# Recognition of a HigA family antidote protein by a helical minibinder

The target, an addiction module antidote protein of the HigA family: MAADTLRHSSIEPTHPGEMLGEIMIPATGKSKAEIARLLGISRQTLYDIIQRKQPVTPAIAVRLGKLFGDGPGVWIRMQAAYDTWHAEREIDVSGIKTLEVA

The starting binder, 68 residues long: DNLTPRQRRKRYLRKLILRLGDFLALFHEDRADLIARLGPESEEVKEITRLIAKNKALHADLMRQLAE

The two are predicted to dock like this:
């Protein structure tokens, strides 16, 4: 199933900045500087997102969703999947037991 | 690396195809939710269907380039 394919545990999810910088912006034919202006953010903020130095926040997701027409949800879900995949590999939870359901 | 320019381009195309596939899967989840909530004939479903078609065309173009 498509959702399961995206969440295969051994494969790092796509960071939304990678989608933006490598696919969405090039498909417009516009420069990154122009896209930053259209989004109403600084060029440095856009570069940081593309380079994975800054996450896509809800505020950024709203701007992206409006500009590209796909709504904020897909952008936030990509970021959450990326962050969760990394957190699962960085946080030791072996000391936490799953609660028994009544 | 020892890749030729053609091989390097193909590796890059494969990466883009995978990333676009991830993106499309999210649109399909949104479309399914909109159908359940608003019905298949809603303007919201029509709009996201258009977005899916646009991104599928890009995906197909990348696939054609890879096959070259």
């Amino acid at each position: 199933m498509a959702a399961d394919t995206l969440r295969h545990s051994s494969i790092e999810p796509t960071h939304p900045g990678e989608m933006l910088g490598e696919i969405m912006i090039p498909a417009t034919g516009k420069s990154k500087a122009e896209i930053a202006r259209l989004l109403g953010i600084s060029r440095q903020t856009l570069y940081d997102i593309i380079q994975r130095k800054q996450p896509v926040t809800p505020a950024i997701a709203v701007r992206l969703g409006k500009l590209f027409g796909d709504g904020p949800g897909v952008w936030i879900r990509m970021q959450a999947a990326y962050d969760t995949w990394h957190a699962e590999r960085e946080i030791d939870v072996s000391g936490i037991k799953t609660l028994e359901v009544a | 690396d020892n890749l030729t320019p053609r091989q390097r381009r193909k590796r890059y195309l494969r990466k883009l195809i995978l990333r676009l596939g991830d993106f499309l899967a999210l649109f399909h989840e949104d479309r399914a939710d909109l159908i359940a909530r608003l019905g298949p004939e809603s303007e919201e479903v029509k709009e996201i269907t258009r977005l899916i078609a646009k991104n599928k065309a890009l995906h197909a173009d990348l696939m054609r380039q890879l096959a070259e």

The site on the target combines a nonpolar patch (Met19, Ile23, Val74, Trp75 and Met78) with polar Thr14, acidic Glu18, Glu22 and Asp70, and basic Arg77. The binder engages it through helix 1, where all substitutions lie unless helix 2 is specified.

All structures and binding changes here are computational predictions, not observations. Each mutant is built on and compared with the reference, the best design so far, which is initially the starting binder. Substitutions always refer to the binder.

## Mutant 1

Here p.Tyr12Leu and p.Glu29Arg are examined. Predicted binding is essentially unaffected, and the reference stays. Binder position 12 gives up a marginal contact with target Glu22, while charge reversal at 29 removes a salt bridge to target Arg77. That bridge seems dispensable, although a new one between binder Arg19 and target Glu22 may compensate.

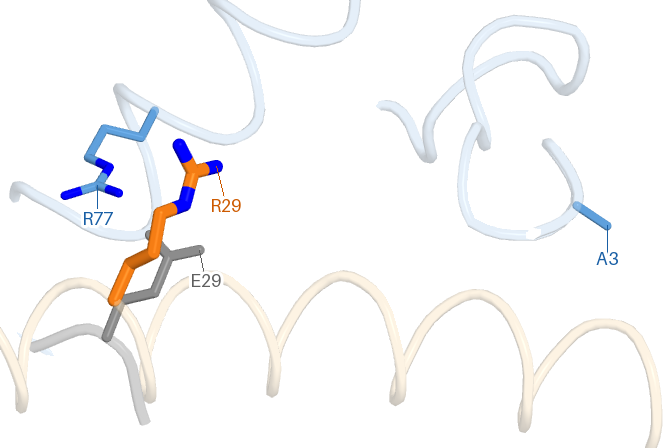
Close-up of p.Glu29Arg, with the old side chain gray, the new one orange, and target Ala3 and Arg77 blue. The close-ups each come from a single predicted structure, whose polar contacts are dashed; the text goes by what most predictions agree on, which may be fewer bonds.

## Mutant 2

Taken together, p.Leu16Arg and p.Asp22Lys appear to disfavor binding in the model and are dropped. In the reference, binder Leu16 rests against target Glu22 and Ile23, and binder Asp22 hydrogen-bonds to target Thr14. Long cationic side chains could disturb either contact, but the mutant cannot be placed reliably.

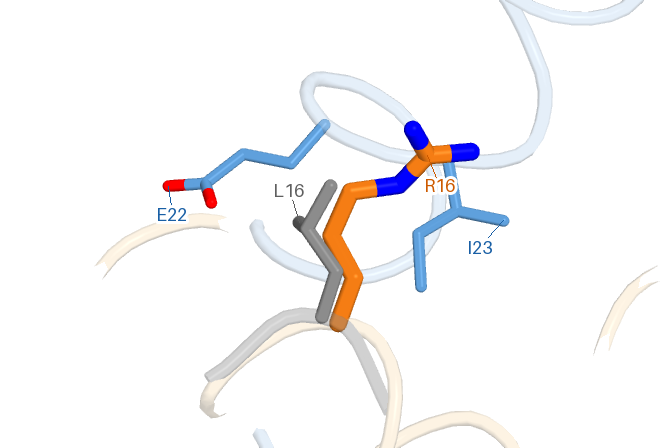
The p.Leu16Arg substitution, overlaid on the reference pose, with target Glu22 and Ile23.

## Mutant 3

The binder carrying p.Lys15Ile, p.Asp30Leu and, in helix 2, p.Leu58Glu is predicted to underperform the reference, which stands. Its binding geometry is uncertain. Nonpolar residues at binder positions 15 and 30 cannot keep the respective salt bridges to target Glu18 and Arg77, and position 58 brings charge near target Ile23. Any of these could contribute.

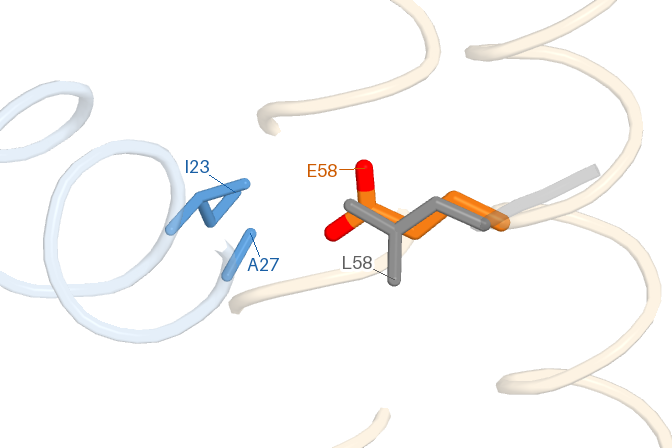
The p.Leu58Glu substitution, overlaid on the reference pose, with target Ile23 and Ala27.

## Mutant 4

Adding p.Leu16Lys and p.Phe23Met is expected to make binding weaker, so neither is kept. Binder Phe23 normally nestles among target Met19, Met24, Val74, Trp75 and Met78. Flexible methionine may fill that space less well than a ring, but no dependable pose emerges, and the lysine may share responsibility.

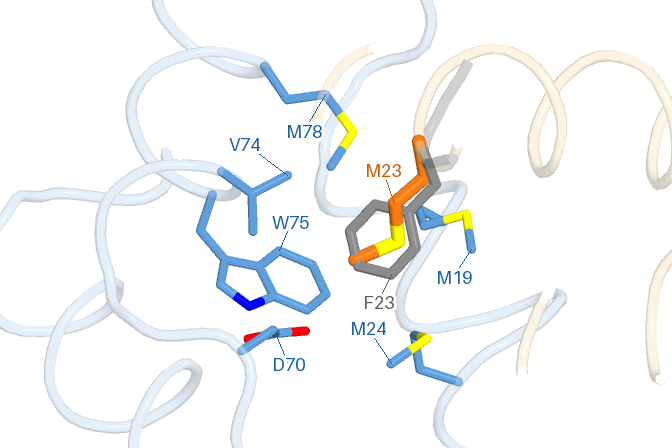
The p.Phe23Met substitution with target Met19, Met24, Val74, Trp75 and Met78.

## Mutant 5

With p.Asp22Ile and p.Leu26Arg, computed affinity declines, and the reference is retained. Isoleucine cannot reproduce the side-chain hydrogen bond to target Thr14. Binder Leu26 lies against target Val74, Arg77 and Met78, so an arginine there might meet charge repulsion. Both explanations are inferences, since the mutant's placement is unresolved.

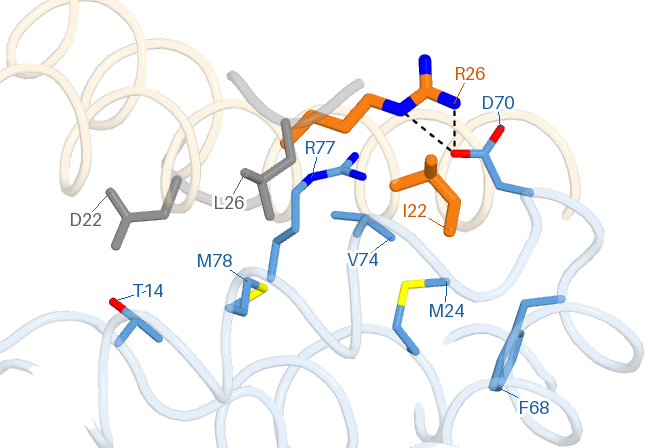
The p.Leu26Arg and p.Asp22Ile substitutions with target Thr14, Val74, Arg77 and Met78.

## Mutant 6

Here p.Ala25Ile and p.Leu26Phe are examined. Modelled binding is about the same, and neither is carried forward. Binder position 25 makes no lasting target contact with either side chain. Binder Phe26 keeps the leucine's neighbors and adds a backbone hydrogen bond to target Arg77. Losses elsewhere, including the bridge from binder Lys15 to target Glu18, may offset this.

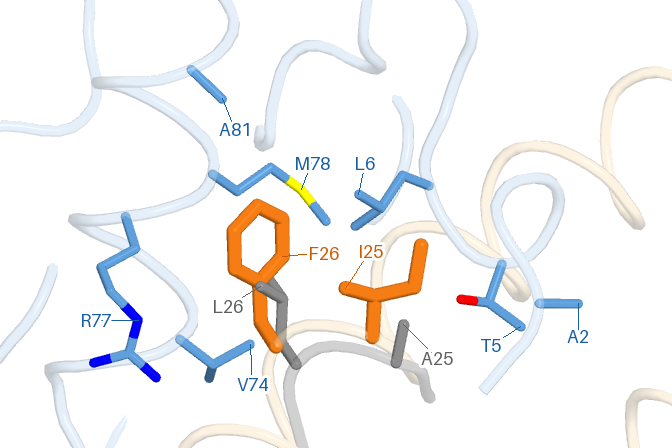
The p.Leu26Phe and p.Ala25Ile substitutions with target residues including Val74, Arg77 and Met78.

## Mutant 7

As a pair, p.Phe23Leu and p.Glu29Val appear to lower predicted affinity and are set aside. They remove the ring from the target's nonpolar patch and the salt bridge to target Arg77, leaving no trustworthy pose. Because mutant 1 tolerates losing that bridge, the ring is the likelier cause.

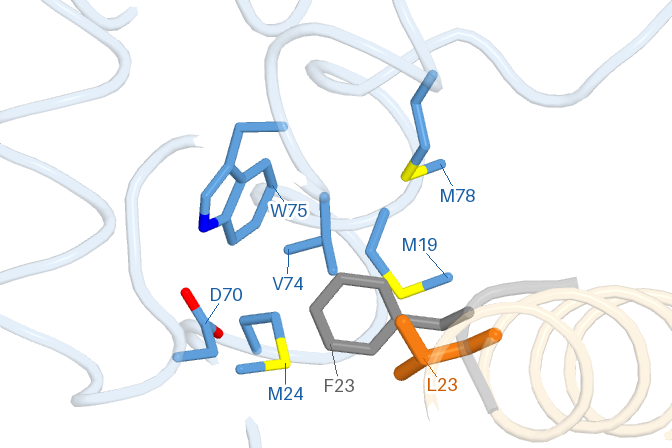
The p.Phe23Leu substitution, overlaid on the reference pose, with target Met19, Val74, Trp75 and Met78.

## Mutant 8

The binder bearing p.Phe23Asp and, in helix 2, p.Leu51Met falls short of the reference in computed binding and is discarded. Its orientation is undetermined. Binder Leu51 only grazes the target loop from Phe68 to Asp70, so the more plausible cost is placing a carboxylate in the nonpolar surroundings of binder position 23.

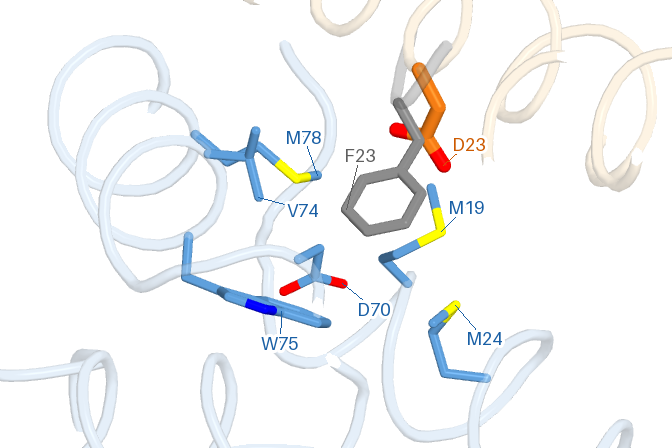
The p.Phe23Asp substitution, overlaid on the reference pose, with target Met19, Asp70, Val74 and Trp75.

## Mutant 9

Introducing p.Phe23Leu and p.Ala25Ile should, by prediction, weaken binding, and the reference holds. Again the complex is poorly defined. The isoleucine is tolerated in mutant 6, whereas the leucine recurs from mutant 7, which points to lost aromatic packing around target Trp75.

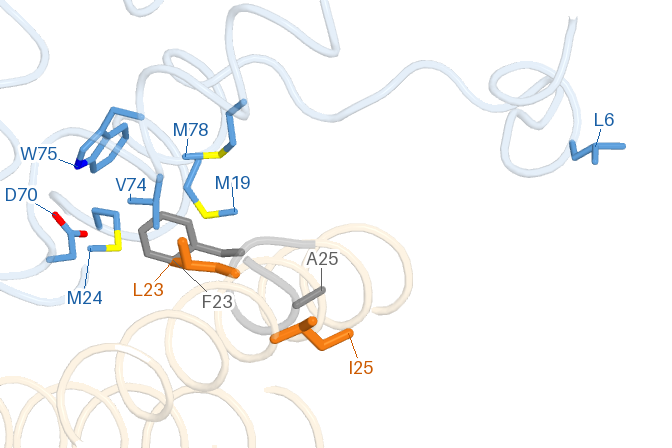
The p.Phe23Leu and p.Ala25Ile substitutions with target Leu6, Met19, Val74, Trp75 and Met78.

## Mutant 10

With p.Tyr12Ser, p.Phe27Tyr and p.Glu29Trp, computed affinity is on par with the reference, which remains. The substitutions shorten a side chain near target Glu22, add a hydroxyl to the ring beside target Asp70 and Val74, and remove a charge partner of target Arg77. Without a reliable pose, contacts cannot explain the tie.

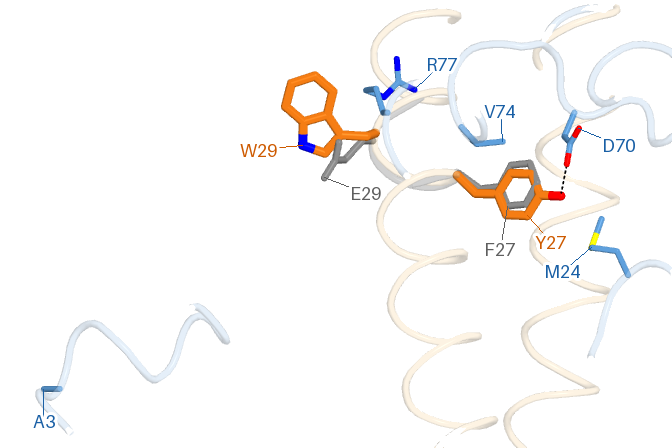
The p.Phe27Tyr and p.Glu29Trp substitutions with target Asp70, Val74 and Arg77.

## Mutant 11

Here p.Leu16Lys is examined with p.Asn55Gln and p.Leu58Ile, both in helix 2. Predicted binding hardly changes, and none is adopted. The original helix 2 residues only skim target Ile23, Met24 and Ala27. Although this mutant's geometry is doubtful, its tolerance of binder Lys16 suggests that mutant 4 suffers mainly from losing binder Phe23.

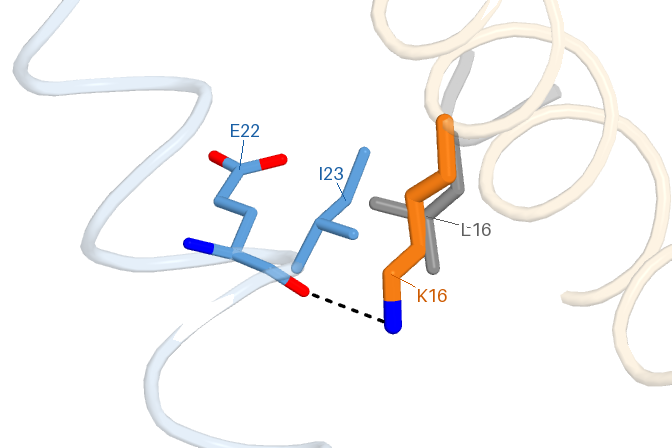
The p.Leu16Lys substitution with target Glu22 and Ile23.

## Mutant 12

Taken together, p.Leu16Phe and p.Phe23Tyr appear binding-neutral in the model, leaving the reference in place. Binder position 16 stays nonpolar, as suits target Ile23, and position 23 stays aromatic. The tie fits a preference for a ring in the target's nonpolar patch, though the new contacts cannot be assigned with confidence.

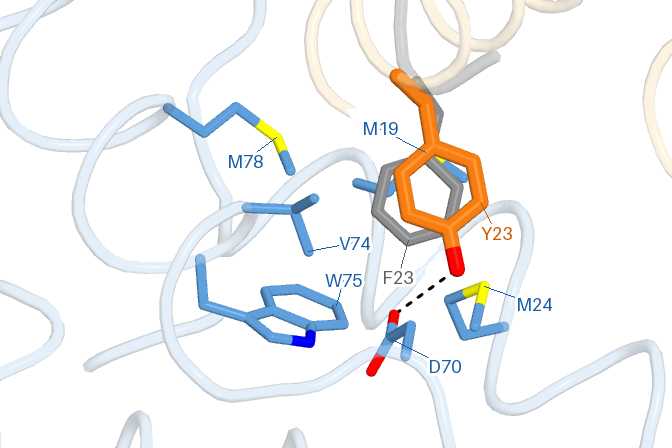
The p.Phe23Tyr substitution with target Met19, Met24, Val74, Trp75 and Met78.

## Mutant 13

The binder carrying p.Phe27Leu and, in helix 2, p.Leu51Ala is predicted to outperform the reference by a wide margin, and replaces it. Binder Leu27 keeps the phenylalanine's contacts with target Asp70 and Val74. Binder Ala51 settles against target Asp70, in a loop that the larger leucine only brushes.

Elsewhere, binder Glu47 reaches target Gly69 and binder Asp30 hydrogen-bonds to the backbone of target Val74, while binder Asp22 loses its bond to target Thr14. Less bulk plausibly lets both helices sit closer to the loop, but neither substitution can be credited alone.

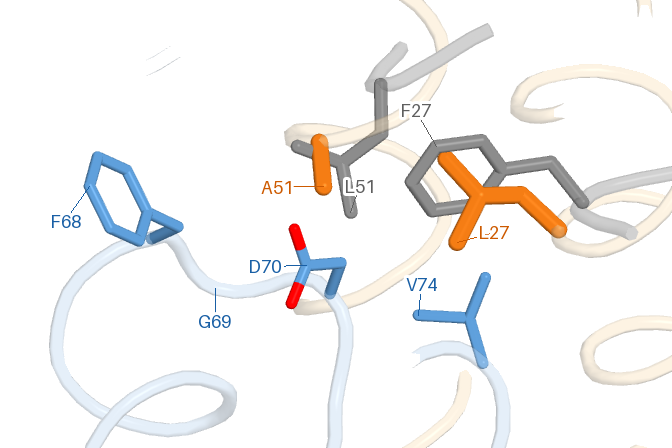
The p.Leu51Ala and p.Phe27Leu substitutions with target Phe68, Gly69, Asp70 and Val74.

## Mutant 14

Adding p.Arg19Ile, p.Leu20Val and, in helix 2, p.Lys54Arg is expected to make binding tighter, and all three enter the reference. Binder position 19 trades a hydrogen bond to target Thr14 and a salt bridge to target Glu18 for packing across target Thr14, Glu18, Met19 and Glu22. Even acidic residues offer methylene groups to a nonpolar partner.

Binder Val20 maintains contact with target Ile23. Binder Arg54 hydrogen-bonds to the backbone of target Phe68, which the lysine scarcely reaches, and pairs with target Asp70. Binder Asp22 also regains target Thr14. These changes may share the gain.

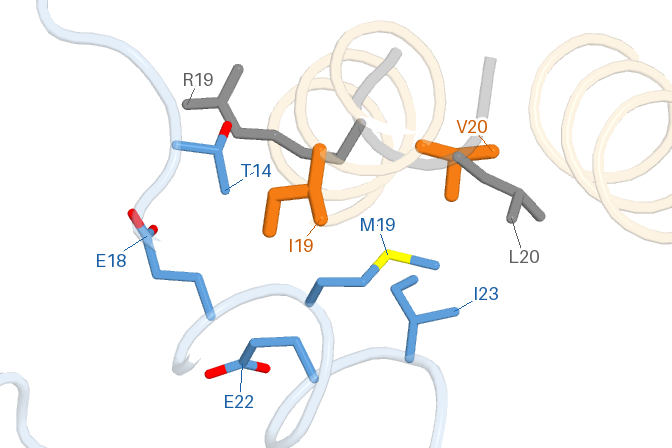
The p.Arg19Ile and p.Leu20Val substitutions with target Thr14, Glu18, Met19, Glu22 and Ile23.

## Mutant 15

With p.Ile19Arg and p.Glu29Tyr, modelled affinity declines, so mutant 14 remains the reference. Binder Arg19 recovers its polar contacts but leaves target Met19, and binder Asp22 lets go of target Thr14, perhaps through competition with the arginine. Binder Tyr29 leans on target Arg77 without a salt bridge. The result supports isoleucine at binder position 19 without isolating its effect.

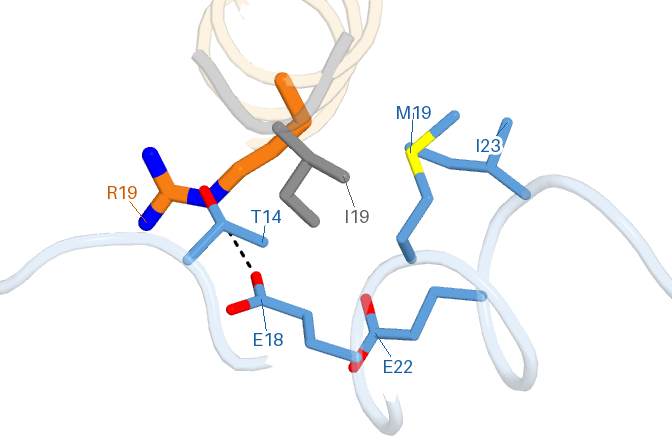
The p.Ile19Arg substitution with target Thr14, Glu18, Met19, Glu22 and Ile23.

## Mutant 16

In combination, p.Gly21Ser, p.His28Arg and, in helix 2, p.Arg54Met appear to disfavor predicted binding and are not retained. Binder positions 21 and 28 have no stable target contact before or after. Binder Met54 forfeits the arginine's bonds to target Phe68 and Asp70, the likeliest cost, although the bridge from binder Asp33 to target Arg77 is among other losses.

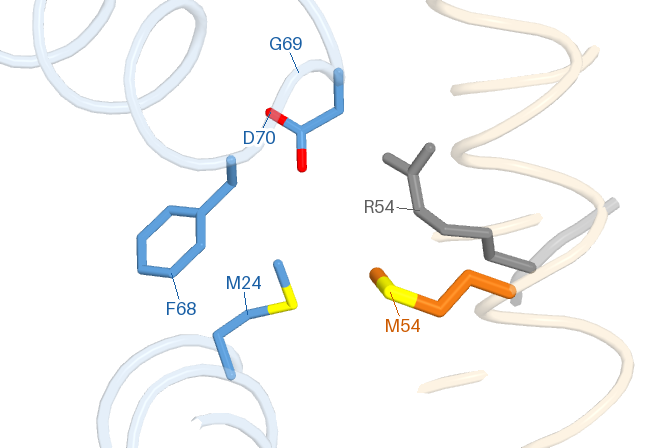
The p.Arg54Met substitution with target Met24, Phe68, Gly69 and Asp70.

## Mutant 17

Here p.Leu18Lys and p.Leu26Ala are examined. Predicted binding is enhanced, and both are kept. Where binder Leu18 hardly meets target Thr14, the lysine hydrogen-bonds to it and to the backbone of target Glu12, and lies along target Ile11. Its long chain and amino tip seem suited to this loop. Binder Ala26 exchanges contact with target Arg77 and Met78 for target Val74. The two contributions are not separated.

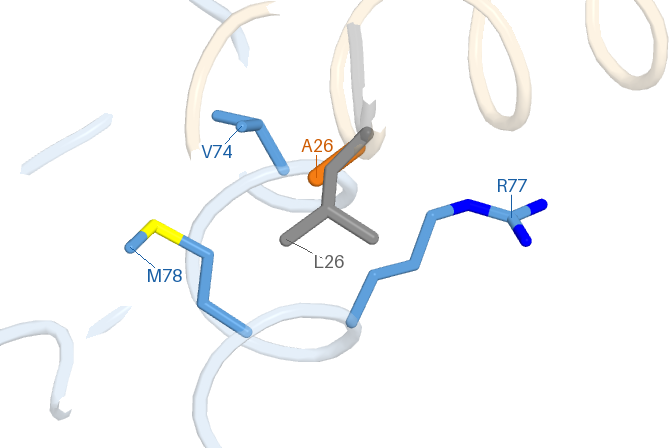
The p.Leu26Ala substitution with target Val74, Arg77 and Met78.

## What the target asks of a binder

Mutant 17 is the best design overall, with a confidently modelled interface and far better predicted binding than the start. It carries p.Leu18Lys, p.Arg19Ile, p.Leu20Val, p.Leu26Ala, p.Phe27Leu, p.Leu51Ala and p.Lys54Arg.

Its sequence: DNLTPRQRRKRYLRKLIKIVGDFLAALHEDRADLIARLGPESEEVKEITRAIARNKALHADLMRQLAE

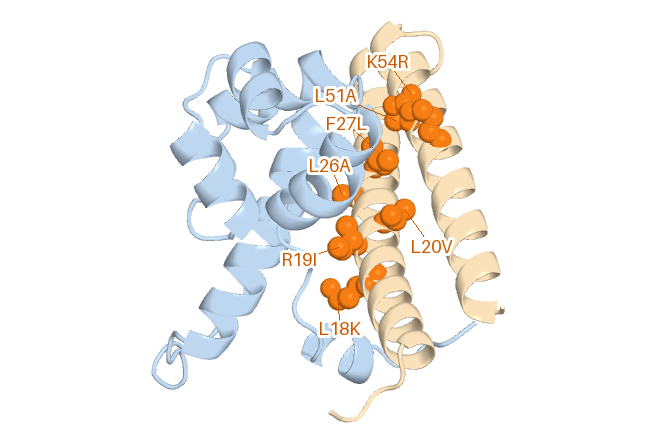
The final complex, with the target pale blue, the binder pale orange, and side chains that differ from the start as orange spheres.

The predictions favor an aromatic ring at binder position 23, against target Met19, Val74, Trp75 and Met78. Around it they favor modest nonpolar side chains: binder Ile19, Val20, Ala26 and Leu27, with Ala51 facing the target's Asp70 loop. At the rim, they favor binder Lys18 and Asp22 bonding to target Thr14, and binder Arg54 pairing with target Asp70. Acidic binder residues 29, 30 and 33 meet target Arg77, though position 29 appears replaceable.

The predictions argue against a nonaromatic residue at binder position 23, arginine at 19, methionine at 54, and combined bulk at 27 and 51. Because every mutant joins several substitutions, these preferences are best supported in the combinations tested.